# Mutating a minibinder against a bifunctional DNA primase/polymerase-like protein

The target is a bifunctional DNA primase/polymerase-like protein from Sphingomonadales.

Target sequence: MSEAASYVSSGLALVPIPKGSKGPRHLGWNEARNAIMDTRSAAGHEGNWGLAHAYCSPEPTCALDIDDMALANDWLASRGVDLEQLIDAPDCVQILSGRKNRCKALYRLPPGASAMPSLAIHIPFAQRSSVTILEFRCASLNGVTVQDILPPSIHPRTGAPYEWGGNGHWRSMPEIPSNLLALWQSELSTREASRCPVPPLIKRINDTPRQRARLTDMLSIISADCSYERYRDVVWAILSLGWTDGLQVAERWCRTAPHRYDDRNFHLVAANHDLSRSPTLGTIVHFAREEGWDG

Starting binder: MGIEDFGTEDEYLQEFFRQLEEAKAAGASFEDALLLVAEFKAQYREEMRQAGEDAPENLNEIVAEFQVAVFLPRR

Co-folded model of the target and the binder:
């Protein structure tokens, strides 16, 4: 009996994953109609397999996926959850990727539970960036499944197999500890109260005659014949203002150095604008003052 | 230039390129596409997280090239 056949016979739903990948990239992979739930269907795929958490029976499965052991341990401890106790538990089931400083523990949701939305926990890390320290993984907000790759799938980068770990066995996957489940539920409630929409391209600064005059004055001082990094930062900072004609304002500034101006390059710079690390108006103020602006 | 010139088998990227082409055909401007690209990048990163994959480090460059390819005349 193949490993895939053993998994489905035990109520684990599967996602077929292409050989050489750790996750699927075809549209619809996460829908129930595409999950593999019987031995006949399991025989039809040569490649890697993922666990379709939301569709497992009798209860969905979930994963506590630790991306950084030390940071996650501190975060969990501050919330009353002892990570070492979880991973050293006699029934703990883990998937080992061979990567250091990581852990993925698997659980069943309680009897009668529906699939739960997944949630990644981030903390601030170096210079306005953040790092994911752990994830609760089960389903999307829309109720379709999240997946985690199963042994004996082959890791695409290392060529080594994923392996089962922990003191327990996947056939006897434990129910999620109540304190861990409560923490997950509490964090979801916090997220619901502070809903995180797709961020707009625009960070609003009041579009007033005074602000426009101030910007115009600063841009007249800042040379567009400058390094690529400064050129990019000025363009992105202008776009971050959220003004209707922001692109035209940026283009006009760029054209003050006509010998370097290239229309395709300007549009590529503008199109490459990444709000997650965008400079702001303060960046333009800084550059202008470096060039002698006295406002 | 079409999607085949970018050589991707990623169906999410293929679909987004088609969406940009449809938006242009419907009269969308380059500026309109900036919003579509921002929305796509957020959605794509979430889909990769759910799939257990990492988004390409050069995702911004990929979708910027898509936008320029669709919305700017060839020189």
């Amino acid at each position: 009996m193949s490993e895939a056949a053993s998994y489905v016979s035990s109520g684990l739903a599967l996602v077929p994953i292409p050989k050489g990948s750790k996750g699927p990239r075809h549209l619809g992979w996460n829908e129930a109609r595409n999950a593999i739930m019987d031995t006949r269907s399991a025989a039809g795929h040569e490649g890697n397999w993922g666990l379709a958490h939301a569709y497992c029976s009798p209860e969905p499965t979930c994963a506590l996926d630790i991306d950084d052991m030390a940071l996650a341990n501190d975060w969990l401890a501050s919330r009353g959850v002892d990570l070492e106790q979880l991973i050293d538990a006699p029934d703990c089931v883990q998937i080992l990727s061979g990567r250091k400083n990581r852990c993925k523990a698997l659980y069943r949701l309680p009897p009668g539970a529906s699939a739960m939305p997944s949630l990644a926990i981030h903390i601030p890390f170096a210079q306005r960036s953040s790092v994911t320290i752990l994830e609760f993984r089960c389903a999307s907000l829309n109720g379709v499944t999240v997946q985690d790759i199963l042994p004996p799938s082959i890791h695409p980068r290392t060529g080594a197999p994923y392996e089962w770990g922990g003191n327990g066995h996947w056939r006897s996957m434990p129910e999620i500890p109540s304190n861990l489940l409560a923490l997950w539920q509490s964090e979801l409630s916090t997220r619901e109260a502070s809903r995180c929409p797709v961020p707009p391209l625009i960070k609003r600064i009041n579009d007033t005659p005074r602000q426009r005059a101030r910007l115009t004055d600063m841009l007249s001082i800042i040379s567009a014949d400058c390094s690529y990094e400064r050129y990019r930062d000025v363009v992105w900072a202008i776009l971050s203002l959220g003004w209707t004609d922001g692109l035209q304002v940026a283009e006009r500034w760029c054209r003050t150095a006509p010998h370097r101006y290239d229309d395709r390059n300007f549009h590529l710079v503008a199109a490459n604008h990444d709000l997650s690390r965008s400079p702001t108006l303060g960046t333009i103020v800084h550059f202008a003052r470096e060039e002698g602006w006295d406002g | 230039m079409g999607i085949e010139d970018f050589g991707t088998e990623d169906e999410y990227l293929q679909e987004f390129f088609r969406q940009l082409e449809e938006a242009k055909a419907a009269g969308a401007s380059f500026e309109d596409a900036l919003l579509l690209v921002a929305e796509f990048k957020a959605q794509y990163r979430e889909e990769m997280r759910q799939a257990g994959e990492d988004a390409p480090e050069n995702l911004n460059e990929i979708v910027a090239e898509f936008q320029v390819a669709v919305f700017l005349p060839r020189r």

Every structure and outcome here is predicted by computation rather than measured.

## Round 1: F30S and A51G

What F30S and A51G do, basically, is reduce predicted binding. In the starting design, F30 in helix 2 rests against target L247 and H267, while A51 fits against target P24 and W29. Both mutations remove nonpolar surface, and glycine may also loosen the helix. The variant cannot be placed reliably, so neither explanation is confirmed.

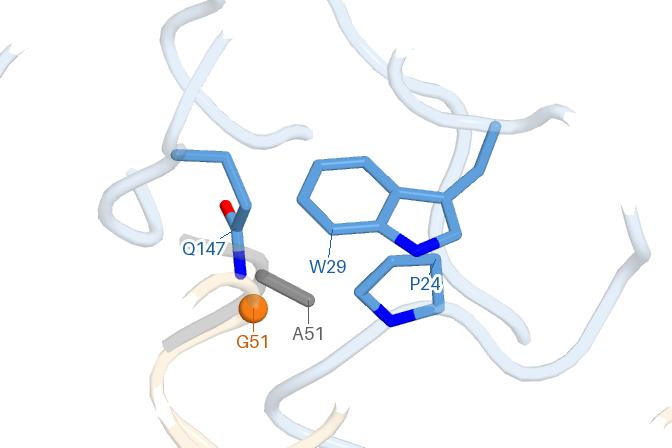
A51G beside target P24, W29 and Q147, with the old side chain gray, the new one orange and target residues blue. Throughout, dashed lines are the polar contacts of just the one model drawn; a bond that most other predictions lack is treated as absent in the text.

## Round 2: D10E and M48S

Computed for D10E with M48S: weaker binding to the target. Binder loop residue D10 forms a salt bridge with target R25, which M48 in helix 2 only grazes. No dependable binding geometry emerges. The longer glutamate might misalign the bridge, or serine might destabilize the helix.

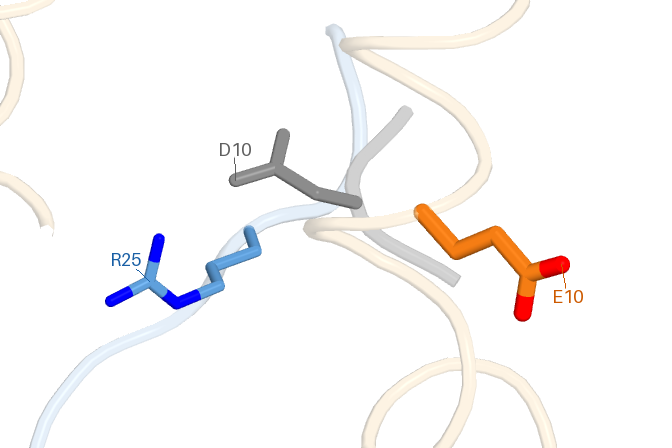
D10E near target R25, with the variant overlaid on the earlier pose.

## Round 3: E53I and N60L

If E53I and N60L were made, binding would be expected to improve. Binder loop residue 53 gives up a salt bridge to target R25 and a hydrogen bond to the target G23 backbone, but isoleucine still lies against both residues. In helix 3, L60 keeps contact with target D274 without asparagine's hydrogen bond. These polar bonds may barely repay the cost of shedding water. Both mutations enter the current lead.

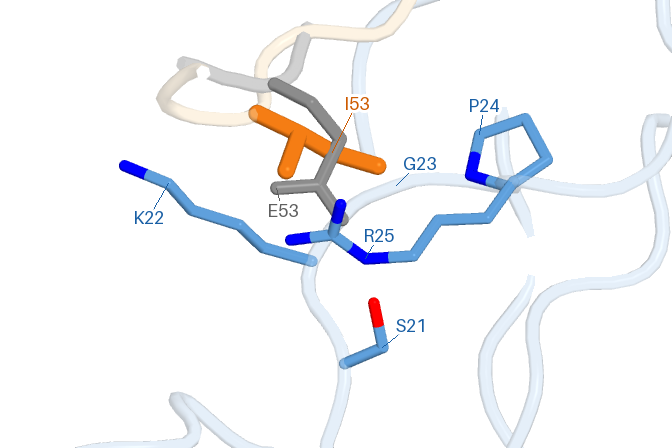
E53I along the target loop from S21 to R25.

## Round 4: A64L and L72S

Incorporating A64L and L72S is predicted to reduce affinity sharply. A64 in helix 3 sits against target A271 and N272, and L72 in the following loop covers target H267. With no trustworthy model of the complex, crowding by L64 and lost packing at S72 are both plausible causes.

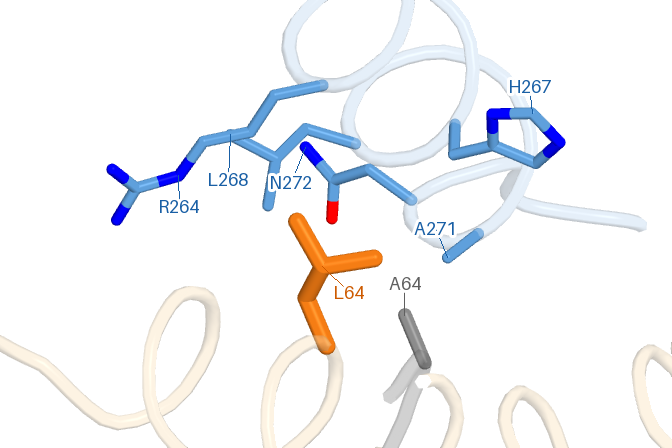
A64L among target R264, H267, L268, A271 and N272.

## Round 5: Q67Y

What Q67Y does is boost modelled binding. The glutamine in helix 3 scarcely reaches target A271, whereas tyrosine lies against both A271 and H267 and hydrogen-bonds to the latter. A ring with a polar tip appears well suited to this partly nonpolar stretch of target helix. Binder L34 also gains contact with target A270, although binder F30 loses target L247. Q67Y joins the current lead.

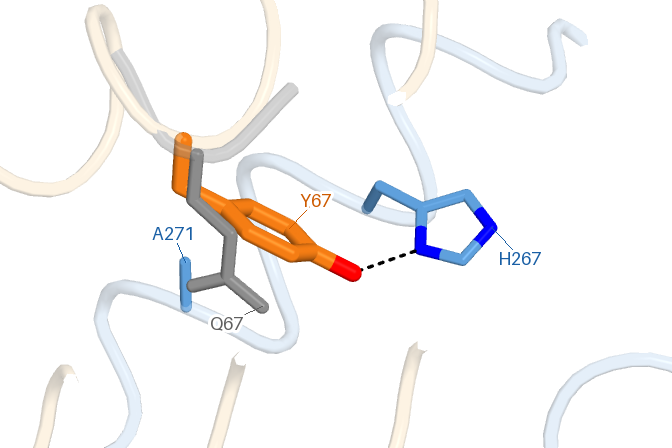
Q67Y with target H267 and A271.

## Round 6: R49W

Computed for R49W: much weaker binding. R49 in helix 2 forms a salt bridge with target E135. Tryptophan hydrogen-bonds to E135 instead and spreads across target S118, L119 and A120. The added contacts do not explain the loss, though the bulky ring may be hard to accommodate.

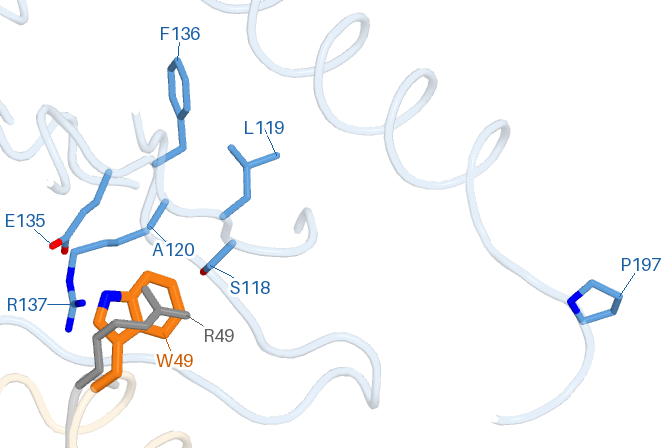
R49W near target S118, L119, A120, E135 and R137.

## Round 7: M48R and I53L

If M48R and I53L were made, predicted binding would be severely compromised. In the current lead, M48 brushes target R25 and I53 lies along target K22, G23 and R25. The variant finds no convincing placement. Arginine may be repelled by this positive loop, and leucine may fit it less well than isoleucine.

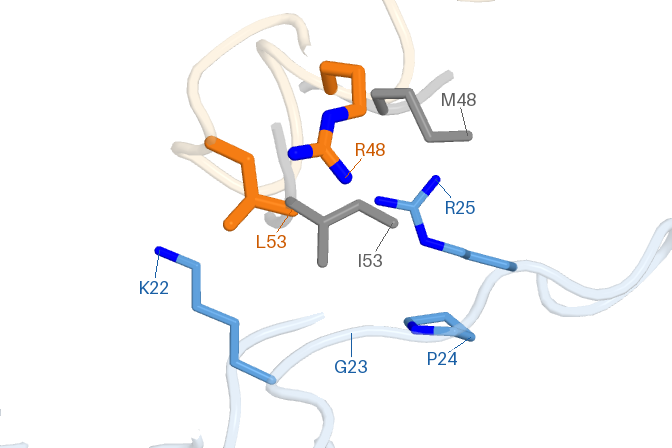
I53L and M48R by target K22 to R25, with the variant overlaid on the earlier pose.

## Round 8: E15D and R75N

Incorporating E15D and R75N is expected to cut affinity greatly. E15 in helix 1 lightly touches target L27, while aspartate makes no lasting contact, and neither does the binder's terminal residue 75 in either form. The binder shifts, separating its E11 from target H26 and its I53 from target K22 and R25. Aspartate's low helix propensity might contribute, but the cause is unclear.

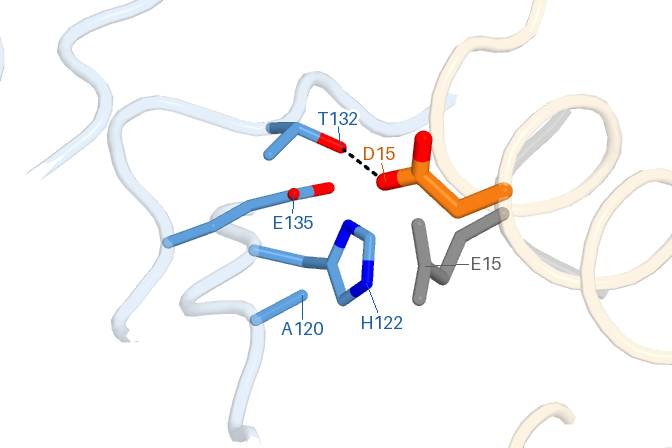
E15D with target A120, H122, T132 and E135, the old binder overlaid on the new pose.

## Round 9: F30D and L72K

In essence, F30D and L72K reduce predicted binding by a wide margin. D30 hardly reaches target H267, where phenylalanine rests in the current lead. K72 still meets H267 but loses target R264, perhaps through charge repulsion. Binder Y67 also loses its hydrogen bond to H267, and a new salt bridge from binder E65 to R264 evidently fails to compensate.

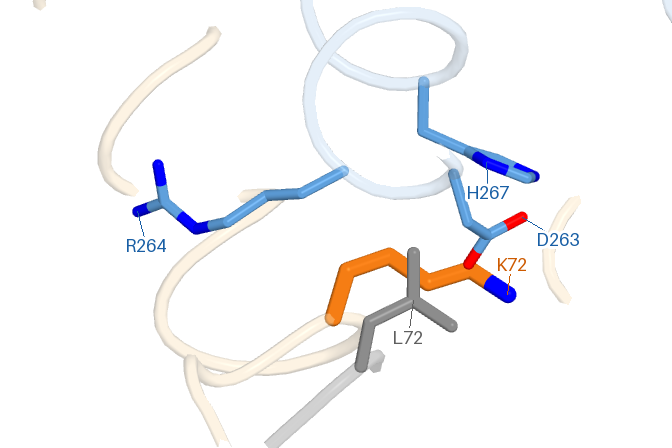
L72K beside target D263, R264 and H267.

## Round 10: R49H

Computed for R49H: essentially unaltered binding. Histidine replaces the salt bridge to target E135 with a hydrogen bond, keeps the backbone bond to target R137, and removes a positive charge near that arginine. Tryptophan makes the same trade and fares far worse, which points to size as its problem. The current lead keeps R49.

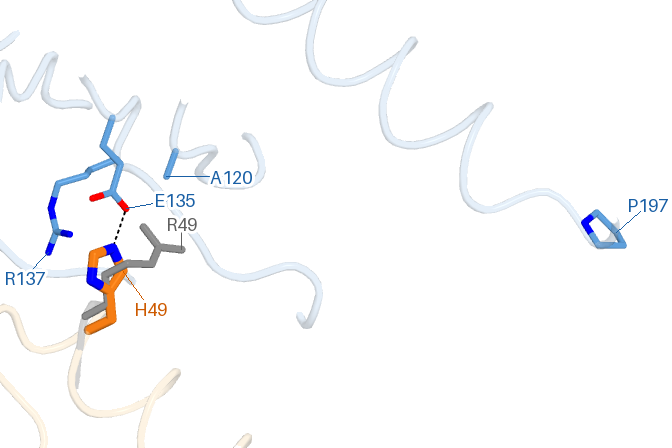
R49H with target A120, E135, R137 and P197.

## Round 11: G52E

If G52E were made, binding would be expected to suffer badly. G52, in the loop after helix 2, makes only glancing contact with target K22 and R137. The variant has no reliable bound structure. Glycine may allow a turn, or a close approach, that glutamate cannot.

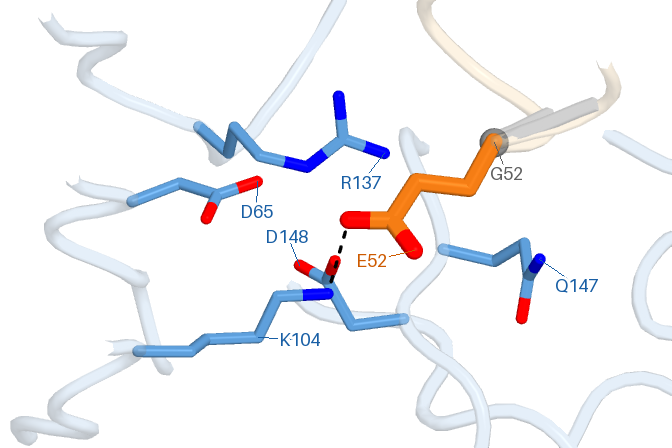
G52E with target D65, K104, R137, Q147 and D148.

## Round 12: E47I and Y67F

Incorporating E47I and Y67F lowers computed affinity steeply. In helix 2, isoleucine cannot make E47's hydrogen bond to target N30. F67, lacking the hydroxyl, keeps target A271 but loses H267, and binder L34 comes away from target L247, A270 and A271. Either lost hydrogen bond could matter.

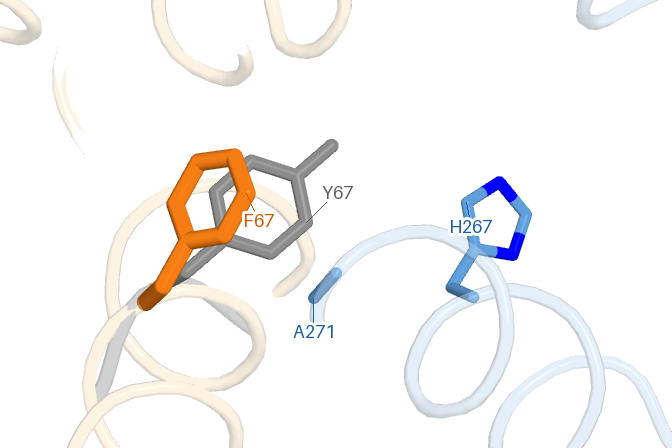
Y67F beside target H267 and A271.

## Round 13: E46R and A64V

What E46R and A64V do is greatly weaken modelled binding. Binder position 46, in helix 2, has no stable target contact before or after. V64 reaches target L268 and N272 as well as A271, but binder L34 loses target L247 and A270. Valine may wedge the helices apart, as leucine might in round 4, though neither is tested alone.

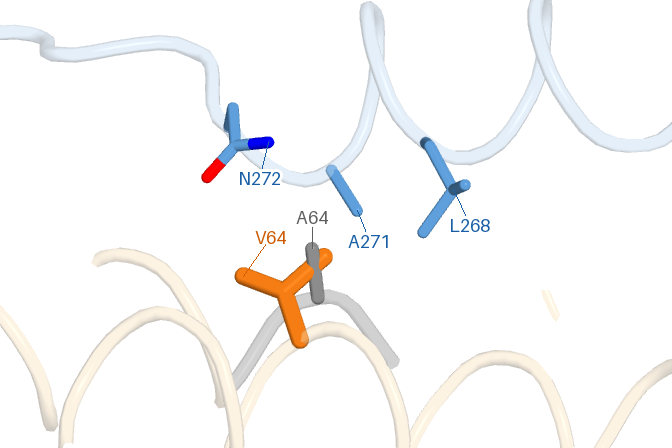
A64V with target L268, A271 and N272.

## Round 14: E15N and L60N

Computed for E15N with L60N: tighter binding. N15 settles against target L27, which glutamate only skims. L60N restores the starting residue, now in faint contact with target N272 and D274. A neutral amide may suit L27 better than either acid tried at binder position 15, but the two mutations' effects cannot be separated. Both are kept.

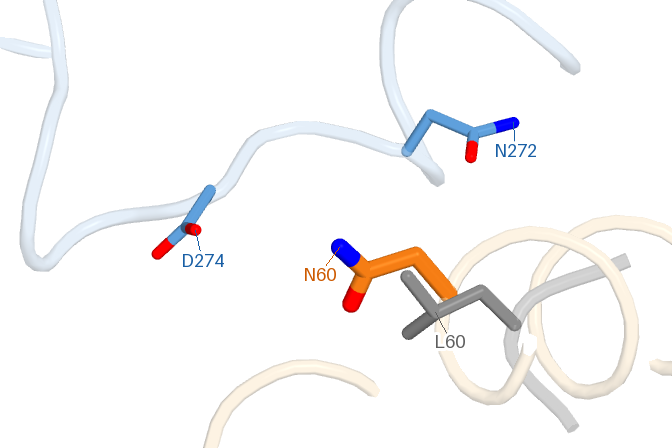
L60N near target N272 and D274.

## The final design

The best design carries E15N, E53I and Q67Y. It is predicted to bind far better than the start, with a confidently modelled interface.

Final binder: MGIEDFGTEDEYLQNFFRQLEEAKAAGASFEDALLLVAEFKAQYREEMRQAGIDAPENLNEIVAEFYVAVFLPRR

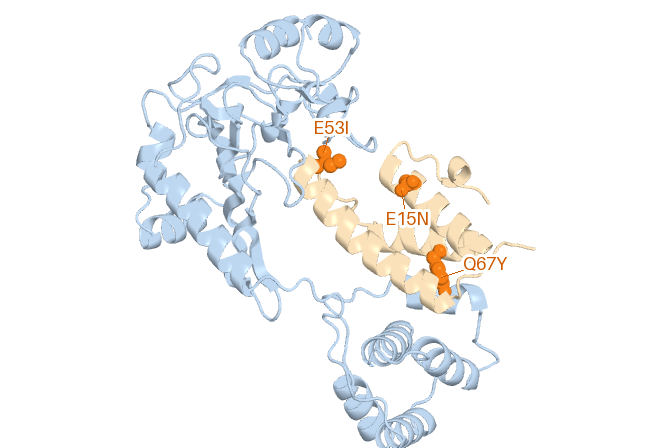
The final complex, with the target pale blue, the binder pale orange and side chains that differ from the start as orange spheres.

## What this target wants

Along the target loop from K22 to W29, the predictions favor binder D10 pairing with target R25, and binder E11, Y12 and a neutral N15 around target L27. Isoleucine at binder position 53 appears to suit this loop too. The backbone of binder residues 49 to 51 hydrogen-bonds to target R137 and Q147, with arginine or histidine at 49 facing target E135.

Against target L247 and the helix from R264 to A271, the models favor nonpolar binder residues F30, L34, V68 and L72, a small A64, and tyrosine at 67, the only gain traced to a single mutation.

In the binder, the predictions argue most directly against tryptophan at 49 and glutamate at 52. Paired mutations also suggest avoiding polar or charged residues at 30 and 72, larger ones at 64, and replacement of M48.